# Side-chain swaps in a minibinder against a Johnsonella ignava cell wall-binding repeat protein

The surface this binder covered was a patch of strands and loops on a cell wall-binding repeat protein from Johnsonella ignava. The strands displayed aromatic, aliphatic and lysine side chains, and a neighboring loop offered a lysine and an asparagine.

Target sequence (possibly one domain of the protein): MGVKKILYSLVLSSTISIMSLTPAFASVKAVNADSYNWTKTTSNVWHCVNEKGENVSGWVIHDDSTYYLDKDGLMKTGWIKYKNSWYCLDEEGKLKTEQWIDNYYVNDEGKMTKIR

Starting binder, 93 residues: QSEFERLLQLVEQFVQQVEQAEQQGQQLSQETQELYEQIEREFENADPSDEEITFHMHAQYIMEQVFQGEMEAREAQRQLRRLRREYQRAQQQ

This is the structural model for those sequences.
Amino acid sequence: MGVKKILYSLVLSSTISIMSLTPAFASVKAVNADSYNWTKTTSNVWHCVNEKGENVSGWVIHDDSTYYLDKDGLMKTGWIKYKNSWYCLDEEGKLKTEQWIDNYYVNDEGKMTKIR
Amino acid sequence: QSEFERLLQLVEQFVQQVEQAEQQGQQLSQETQELYEQIEREFENADPSDEEITFHMHAQYIMEQVFQGEMEAREAQRQLRRLRREYQRAQQQ
């Protein structure tokens, strides 16, 4: 069954990785936050507000990486629950995809789909 | 009893109902399907602490695997017993 290898090659080589500069993760809707204000709180946690100074919550894209902000605009790290699914953000807040994290696998959308 | 222990108890009840259906060669009853949907809603509404996140994630995964027919109910019962012991040990430290 060589089809799986061909699909992975496409994912890794040209059509997606590139893509141009569009958001990489179509299944989660993320707003572009490159123009937003990012500041580090005294608790050493990143905080994001939009151009109107309002807290930004949910999925955002910044510098070609995907992040998750809680309802107070604070960047999350580690495992988070979103719409009854689990996602993992690294210590810099970046969404992990297509990898094993301990015994948990996250797919190309960052969703945990398997435990070994 | 903690929120996780209550959720785990519901998952165990669901898996037990699935085991009974498997032993009788029957499809899941409407009652069992409604229990599954109830538990999914409770997982969605839960707010686990950092130390409890992976316990919630694991219990929900087992339940979903059983519902989808990807894991046998007896295997799920073994995994849930192990998960419960791990949780109780973590609570004592």
């Amino acid at each position: 069954m060589g089809v799986k290898k061909i699909l992975y090659s496409l994912v890794l080589s040209s059509t997606i990785s590139i893509m141009s500069l569009t958001p990489a993760f179509a299944s989660v809707k993320a707003v572009n936050a490159d123009s937003y204000n990012w500041t580090k709180t005294t608790s050493n946690v990143w905080h994001c507000v939009n151009e109107k100074g309002e807290n930004v919550s949910g999925w955002v894209i910044h510098d070609d990486s995907t992040y998750y902000l809680d309802k107070d605009g604070l960047m999350k790290t580690g495992w988070i629950k979103y719409k009854n699914s689990w996602y993992c953000l690294d210590e810099e807040g970046k969404l992990k995809t297509e990898q094993w994290i301990d015994n948990y696998y996250v797919n190309d959308e960052g969703k945990m789909t398997k435990i070994r | 009893q903690s929120e996780f222990e209550r959720l785990l108890q519901l998952v165990e009840q669901f898996v037990q109902q699935v085991e009974q259906a498997e032993q009788q060669g029957q499809q899941l009853s409407q009652e069992t399907q409604e229990l599954y949907e109830q538990i999914e809603r409770e997982f969605e509404n839960a707010d686990p602490s950092d130390e409890e996140i992976t316990f919630h994630m694991h219990a929900q995964y087992i339940m979903e695997q059983v519902f989808q027919g990807e894991m046998e109910a007896r295997e799920a019962q073994r995994q849930l017993r192990r998960l419960r012991r791990e949780y109780q040990r973590a609570q004592q430290q």

The binder met the patch with its second and third helices and the loop between them. Each candidate carried one swap and was compared with the baseline, the best design up to that point. All structures and binding effects here are model predictions, and experiments might show something different.

## Met57→Tyr

The binder's Met57, on helix 3, nestled among the target's Trp79, Trp86, Tyr104 and Met112. With tyrosine there, the candidate was far less likely to bind, by the model. No reliable bound arrangement emerged, perhaps because a rigid ring could not follow the contours that flexible methionine did.

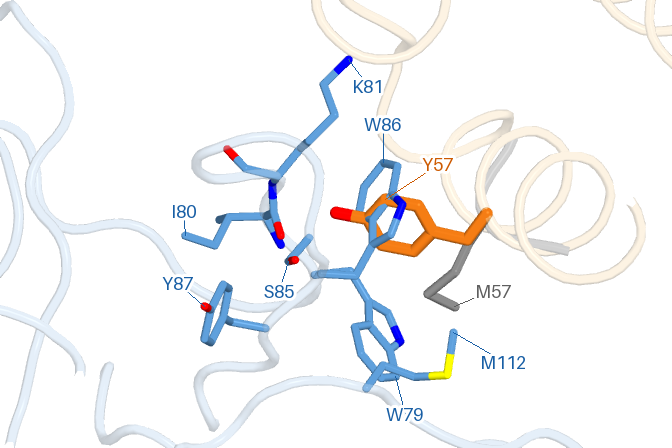
Met57→Tyr laid onto the earlier pose near Trp79, Trp86 and Met112, with the old side chain gray, the new one orange and target residues blue. The close-ups each come from a single predicted structure, whose polar contacts are dashed; the text follows the consensus of the predictions, so the two can differ.

## Tyr61→Ser

One turn along, the binder's Tyr61 lay against the target's Met112, Lys114 and Ile115. The calculation disfavored serine. It reached only Ile115, and although the shifted binder picked up packing elsewhere, hydrogen bonds to the target's Lys81 and Asn84 were lost. Serine was probably too small to cover this surface.

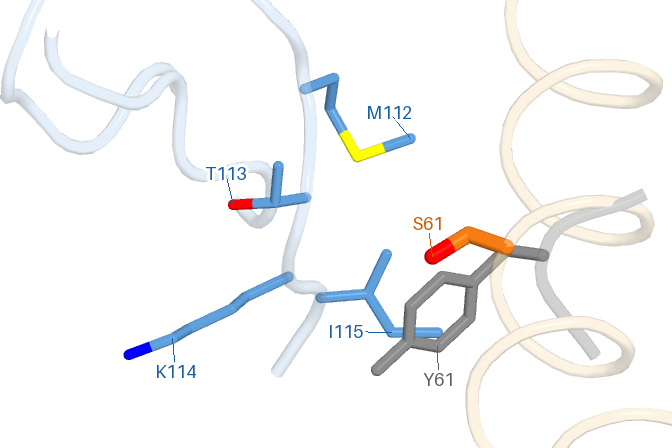
Tyr61→Ser beside the target's Met112, Lys114 and Ile115.

## Met57→Val

This swap put a short, branched side chain in place of the methionine touching the target's Trp79, Trp86, Tyr104 and Met112. Predicted binding was much worse. The model could not place the binder with confidence, suggesting that hydrophobicity without methionine's reach was insufficient.

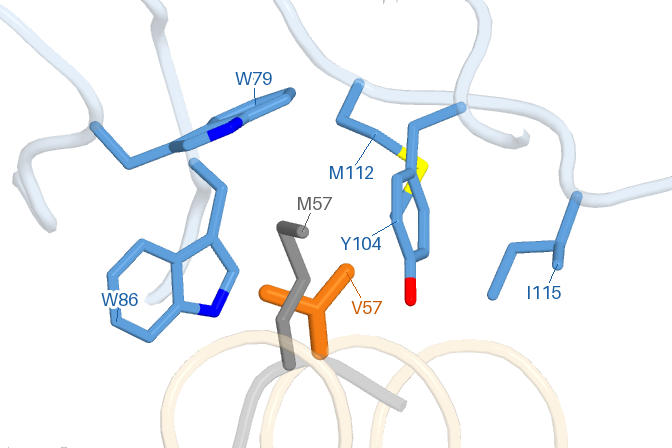
Met57→Val among the target's Trp79, Trp86, Tyr104 and Met112.

## Ala46→Glu

Ala46, in the binder's loop, hydrogen-bonded through its backbone to the target's Lys81. Glutamate left the prediction about the same, and the baseline stayed. The bond survived a shift in pose, as might be expected of a main-chain contact.

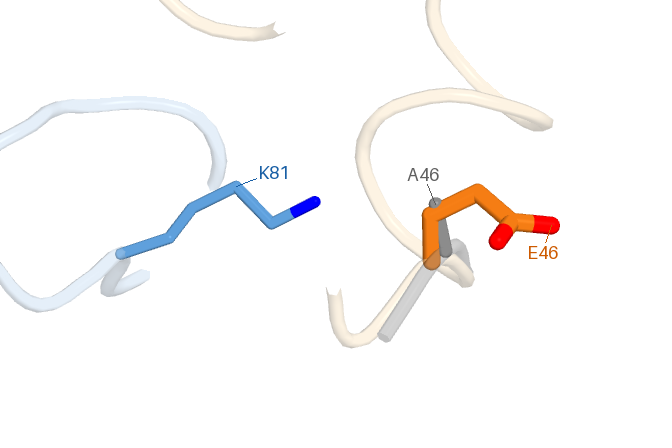
Ala46→Glu near the target's Lys81, with the old binder laid onto the new pose.

## Met57→Phe

Phenylalanine replaced the methionine held by the target's tryptophans, Tyr104 and Met112. The calculation strongly disfavored it. Again there was no dependable pose, so tyrosine's hydroxyl was unlikely to have been the whole problem; the site seemed to need a long, pliable chain.

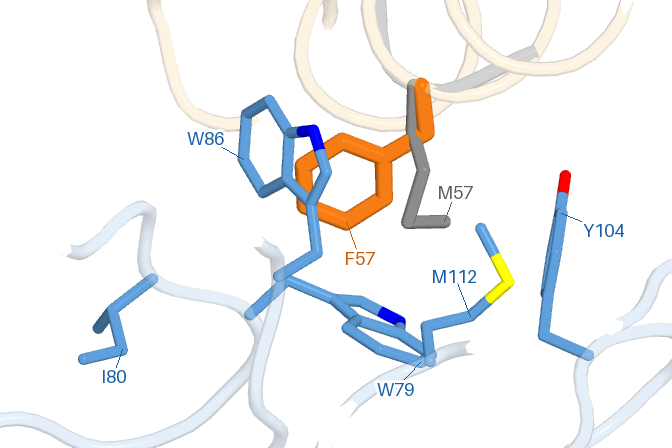
Met57→Phe laid onto the earlier pose near the target's Trp79, Trp86, Tyr104 and Met112.

## Gln60→Ser

On helix 3, the binder's Gln60 hydrogen-bonded to the target's Asn84 and Trp86. The serine candidate was predicted to bind worse. It kept the Trp86 bond but was apparently too short for Asn84. The binder also moved, losing bonds from Glu40 to Asn84 and from its backbone to Lys81.

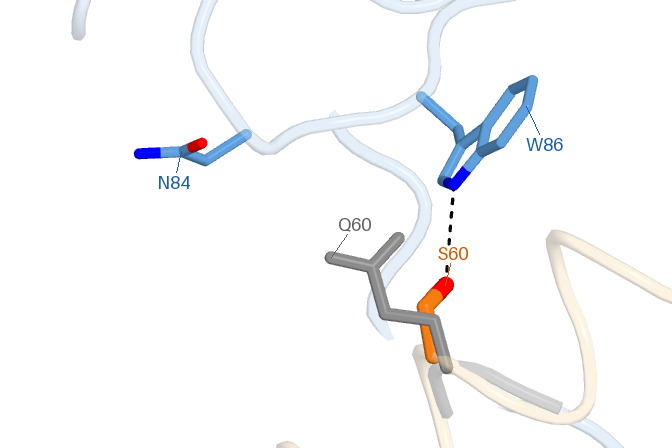
Gln60→Ser with the target's Asn84 and Trp86.

## Thr54→His

Thr54, on the binder's third helix, rested against the target's Tyr104. Histidine made binding more likely, by the model, and this candidate became the baseline. In an adjusted pose, His54 both touched Tyr104 and hydrogen-bonded to it. A polar ring plausibly suited a partner that was itself a ring with a hydroxyl.

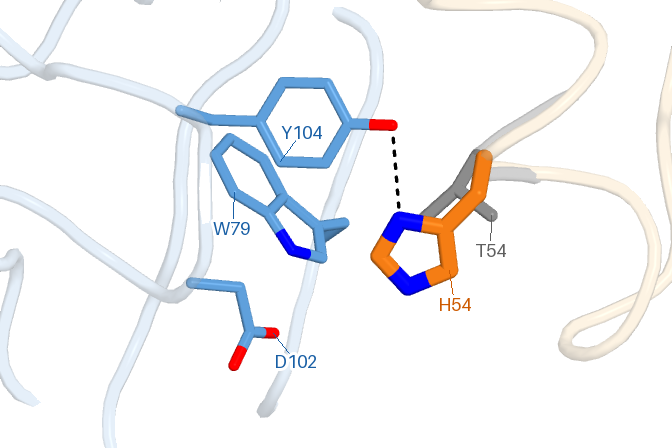
Thr54→His near the target's Trp79, Asp102 and Tyr104, with the old binder laid onto the new pose.

## Tyr61→Lys

In the new baseline, the binder's Tyr61 covered the target's Lys114 and Ile115. With lysine, the design was predicted to bind far worse. Lys61 touched Met112 and Ile115, but the pose changed and His54 lost its bond to Tyr104. A positive charge may have been unwelcome on a largely nonpolar patch beside Lys114.

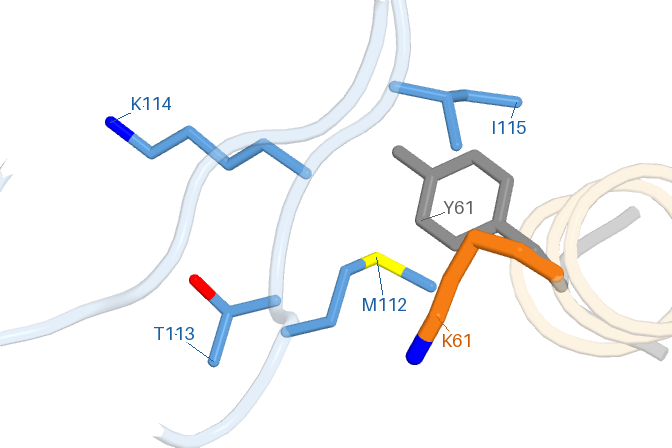
Tyr61→Lys beside the target's Met112, Lys114 and Ile115.

## Gln27→Tyr

Gln27 sat in a binder loop and had no consistent contact with the target. Tyrosine was disfavored by the calculation. In a shifted pose it met the target's Ile6, while the binder's Glu22 met Val3, both outside the main patch. The added contacts did not explain the decline.

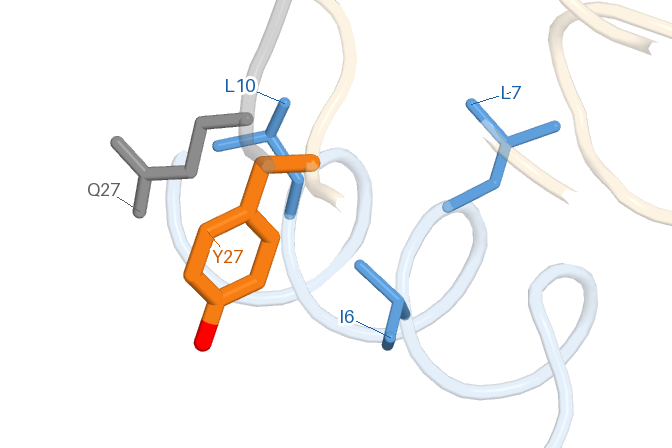
Gln27→Tyr near the target's Ile6, Leu7 and Leu10.

## His54→Leu

The binder's His54 both leaned on and hydrogen-bonded to the target's Tyr104. Leucine lowered the modelled likelihood of binding. It packed against Trp79 and Tyr104 but could not make the bond, and the binder's Ile53 slipped off Trp79 as Glu44 lost its link to Lys81. As with threonine, packing alone seemed to offer less.

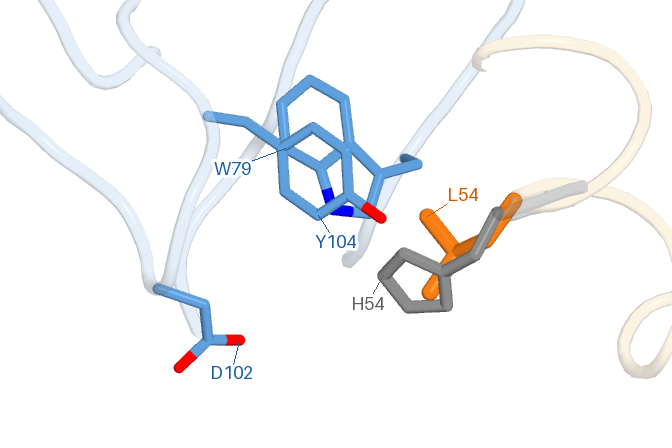
His54→Leu near the target's Trp79, Asp102 and Tyr104.

## Tyr61→Leu

Here leucine replaced the tyrosine lying over the target's Lys114 and Ile115. The calculation had no clear preference, so tyrosine stayed. Leu61 spanned Met112, Thr113, Lys114 and Ile115, though the binder's Glu40 lost its bond to Asn84. Taken with serine and lysine, this suggested that uncharged bulk mattered more than aromaticity.

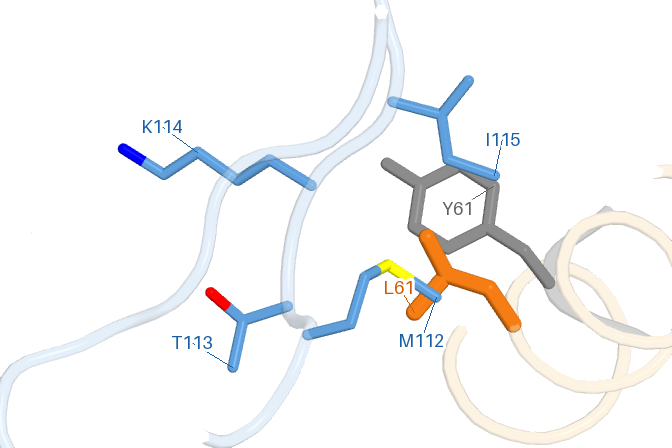
Tyr61→Leu along the target's Met112, Thr113, Lys114 and Ile115.

## Glu44→Thr

Glu44, on the binder's second helix, lay along the target's Lys83 and Asn84, and hydrogen-bonded to Lys81 and the Asn84 backbone. The threonine candidate was much less likely to bind, by the model. Thr44 managed only a bond to Asn84. It probably lacked the length to follow this loop, and a negative charge near the lysines was also gone.

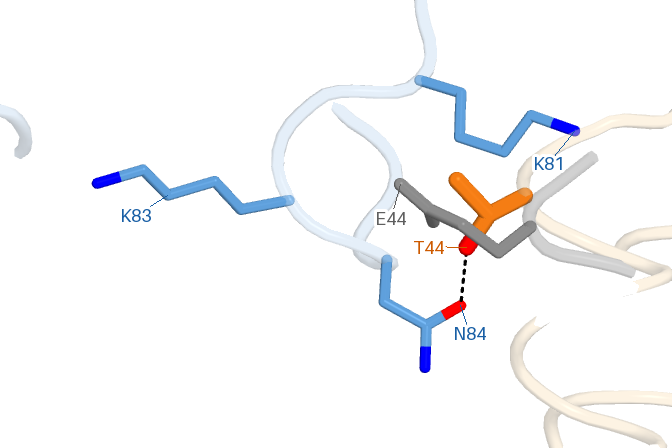
Glu44→Thr with the target's Lys81, Lys83 and Asn84.

## Gln60→Leu

At this stage the binder's Gln60 hydrogen-bonded to the target's Asn84. Predicted binding worsened with leucine. It merely leaned on Asn84, and packing between Glu44 and Asn84 and between Ile53 and Trp79 disappeared. Both serine and leucine gave up the Asn84 bond, pointing to a need for polarity and reach together.

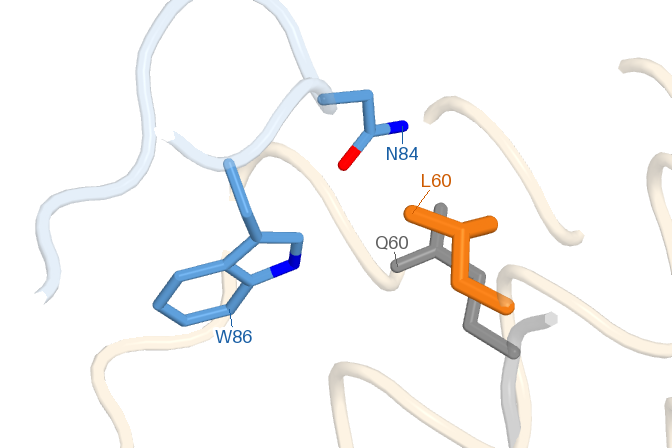
Gln60→Leu with the target's Asn84 and Trp86.

## Glu40→Met

Glu40, on helix 2 of the binder, also hydrogen-bonded to the target's Asn84. The calculation favored methionine, which joined His54 in the baseline. After a shift in pose, Met40 packed against Asn84 and bonded to it through the binder's backbone. The likely benefit was added side-chain contact without the sacrifice of hydrogen bonding.

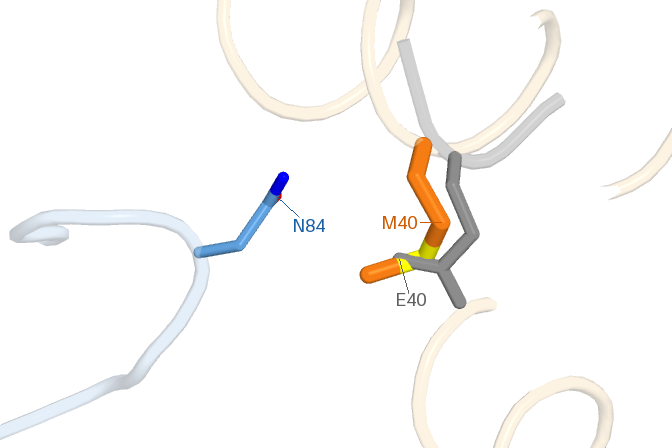
Glu40→Met beside the target's Asn84.

## His56→Val

The binder's His56, on helix 3, only grazed the target's Trp86. Valine was predicted to bind about equally well and was not kept. It too just brushed the tryptophan, so this position appeared to contribute little.

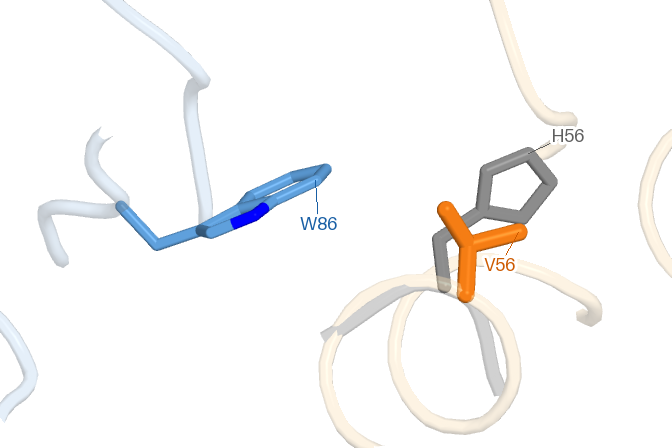
His56→Val near the target's Trp86, with the old binder laid onto the new pose.

## Glu64→Lys

Farther along helix 3, the binder's Glu64 made marginal contact with the target's Asn84. Reversing the charge made no real difference to the prediction, and the baseline held. Lys64 bonded to the Asn84 backbone, but Met40 and Glu44 lost their backbone bonds to that residue, so the changes may have cancelled out.

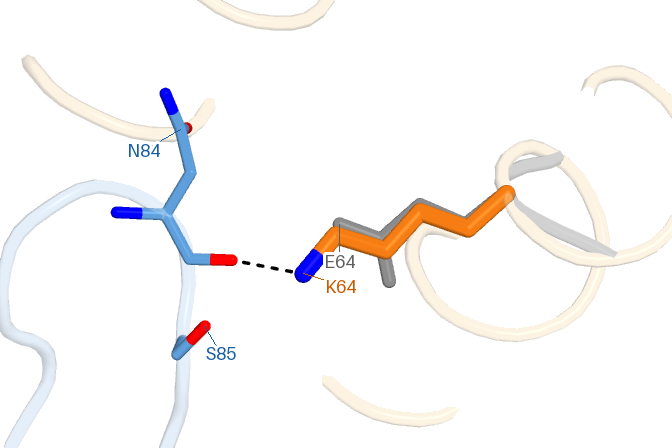
Glu64→Lys near the target's Asn84 and Ser85, with the old binder laid onto the new pose.

## His58→Asn

His58, on the binder's third helix, touched the target's Ile115. With asparagine the design was predicted to bind better, and the swap was carried forward. Asn58 traded that contact for a hydrogen bond to Tyr104, whose hydroxyl was probably well served by a small, neutral amide.

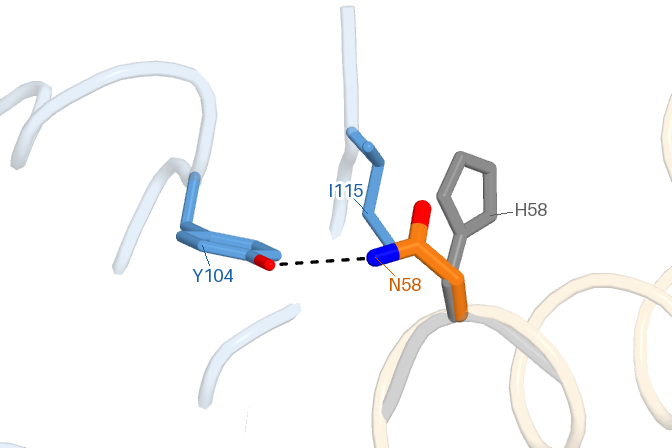
His58→Asn near the target's Tyr104 and Ile115, with the old binder laid onto the new pose.

## Asn58→Asp

This swap put a carboxylate in place of the binder amide bonded to the target's Tyr104. The calculation disfavored it. Asp58 kept the bond, and Gln60 gained one to Trp86, but the repositioned binder lost those from His54 to Tyr104 and from the Glu44 backbone to Asn84. Since the shapes were so similar, charge was the likely cause.

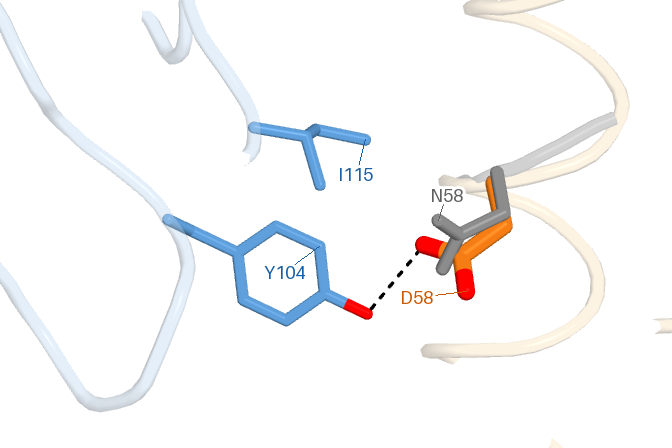
Asn58→Asp near the target's Tyr104 and Ile115.

## What the predictions favor on this target

The best design combined Glu40→Met, Thr54→His and His58→Asn. It was predicted to bind far better than the starting binder, with a confidently modelled interface.

Final sequence: QSEFERLLQLVEQFVQQVEQAEQQGQQLSQETQELYEQIMREFENADPSDEEIHFHMNAQYIMEQVFQGEMEAREAQRQLRRLRREYQRAQQQ

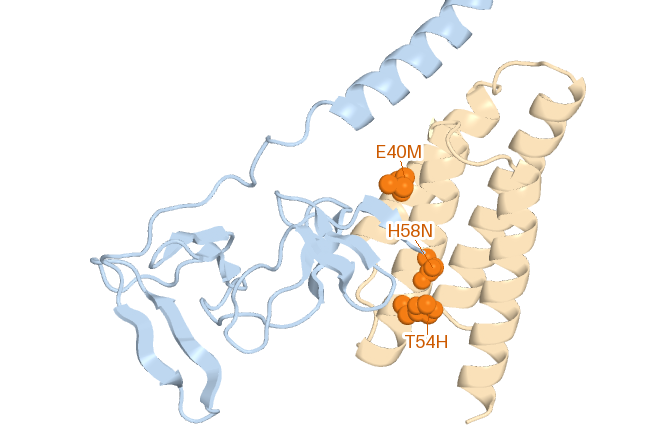
The final complex, with the target pale blue, the binder pale orange and the side chains changed from the start shown as orange spheres.

At the center, the predictions favored flexible methionine at binder position 57, among the target's Trp79, Trp86, Tyr104 and Met112, with the untested Ile53 alongside. Position 61 needed an uncharged, bulky side chain, tyrosine or leucine, over Lys114 and Ile115. The target's Tyr104 was best met by hydrogen-bonding partners, His54 and Asn58.

Around the target's Lys83 and Asn84, the calculation preferred long side chains: Met40 for packing, and Glu44 and Gln60 for polar contacts. The backbone of binder residues 43, 44 and 46 held Lys81, while positions 46, 56 and 64 tolerated the swaps tried.

The predictions argued against aromatic rings or valine at 57, serine or lysine at 61, shortening 44 or 60, leucine at 54 or 60, aspartate at 58, and tyrosine at 27.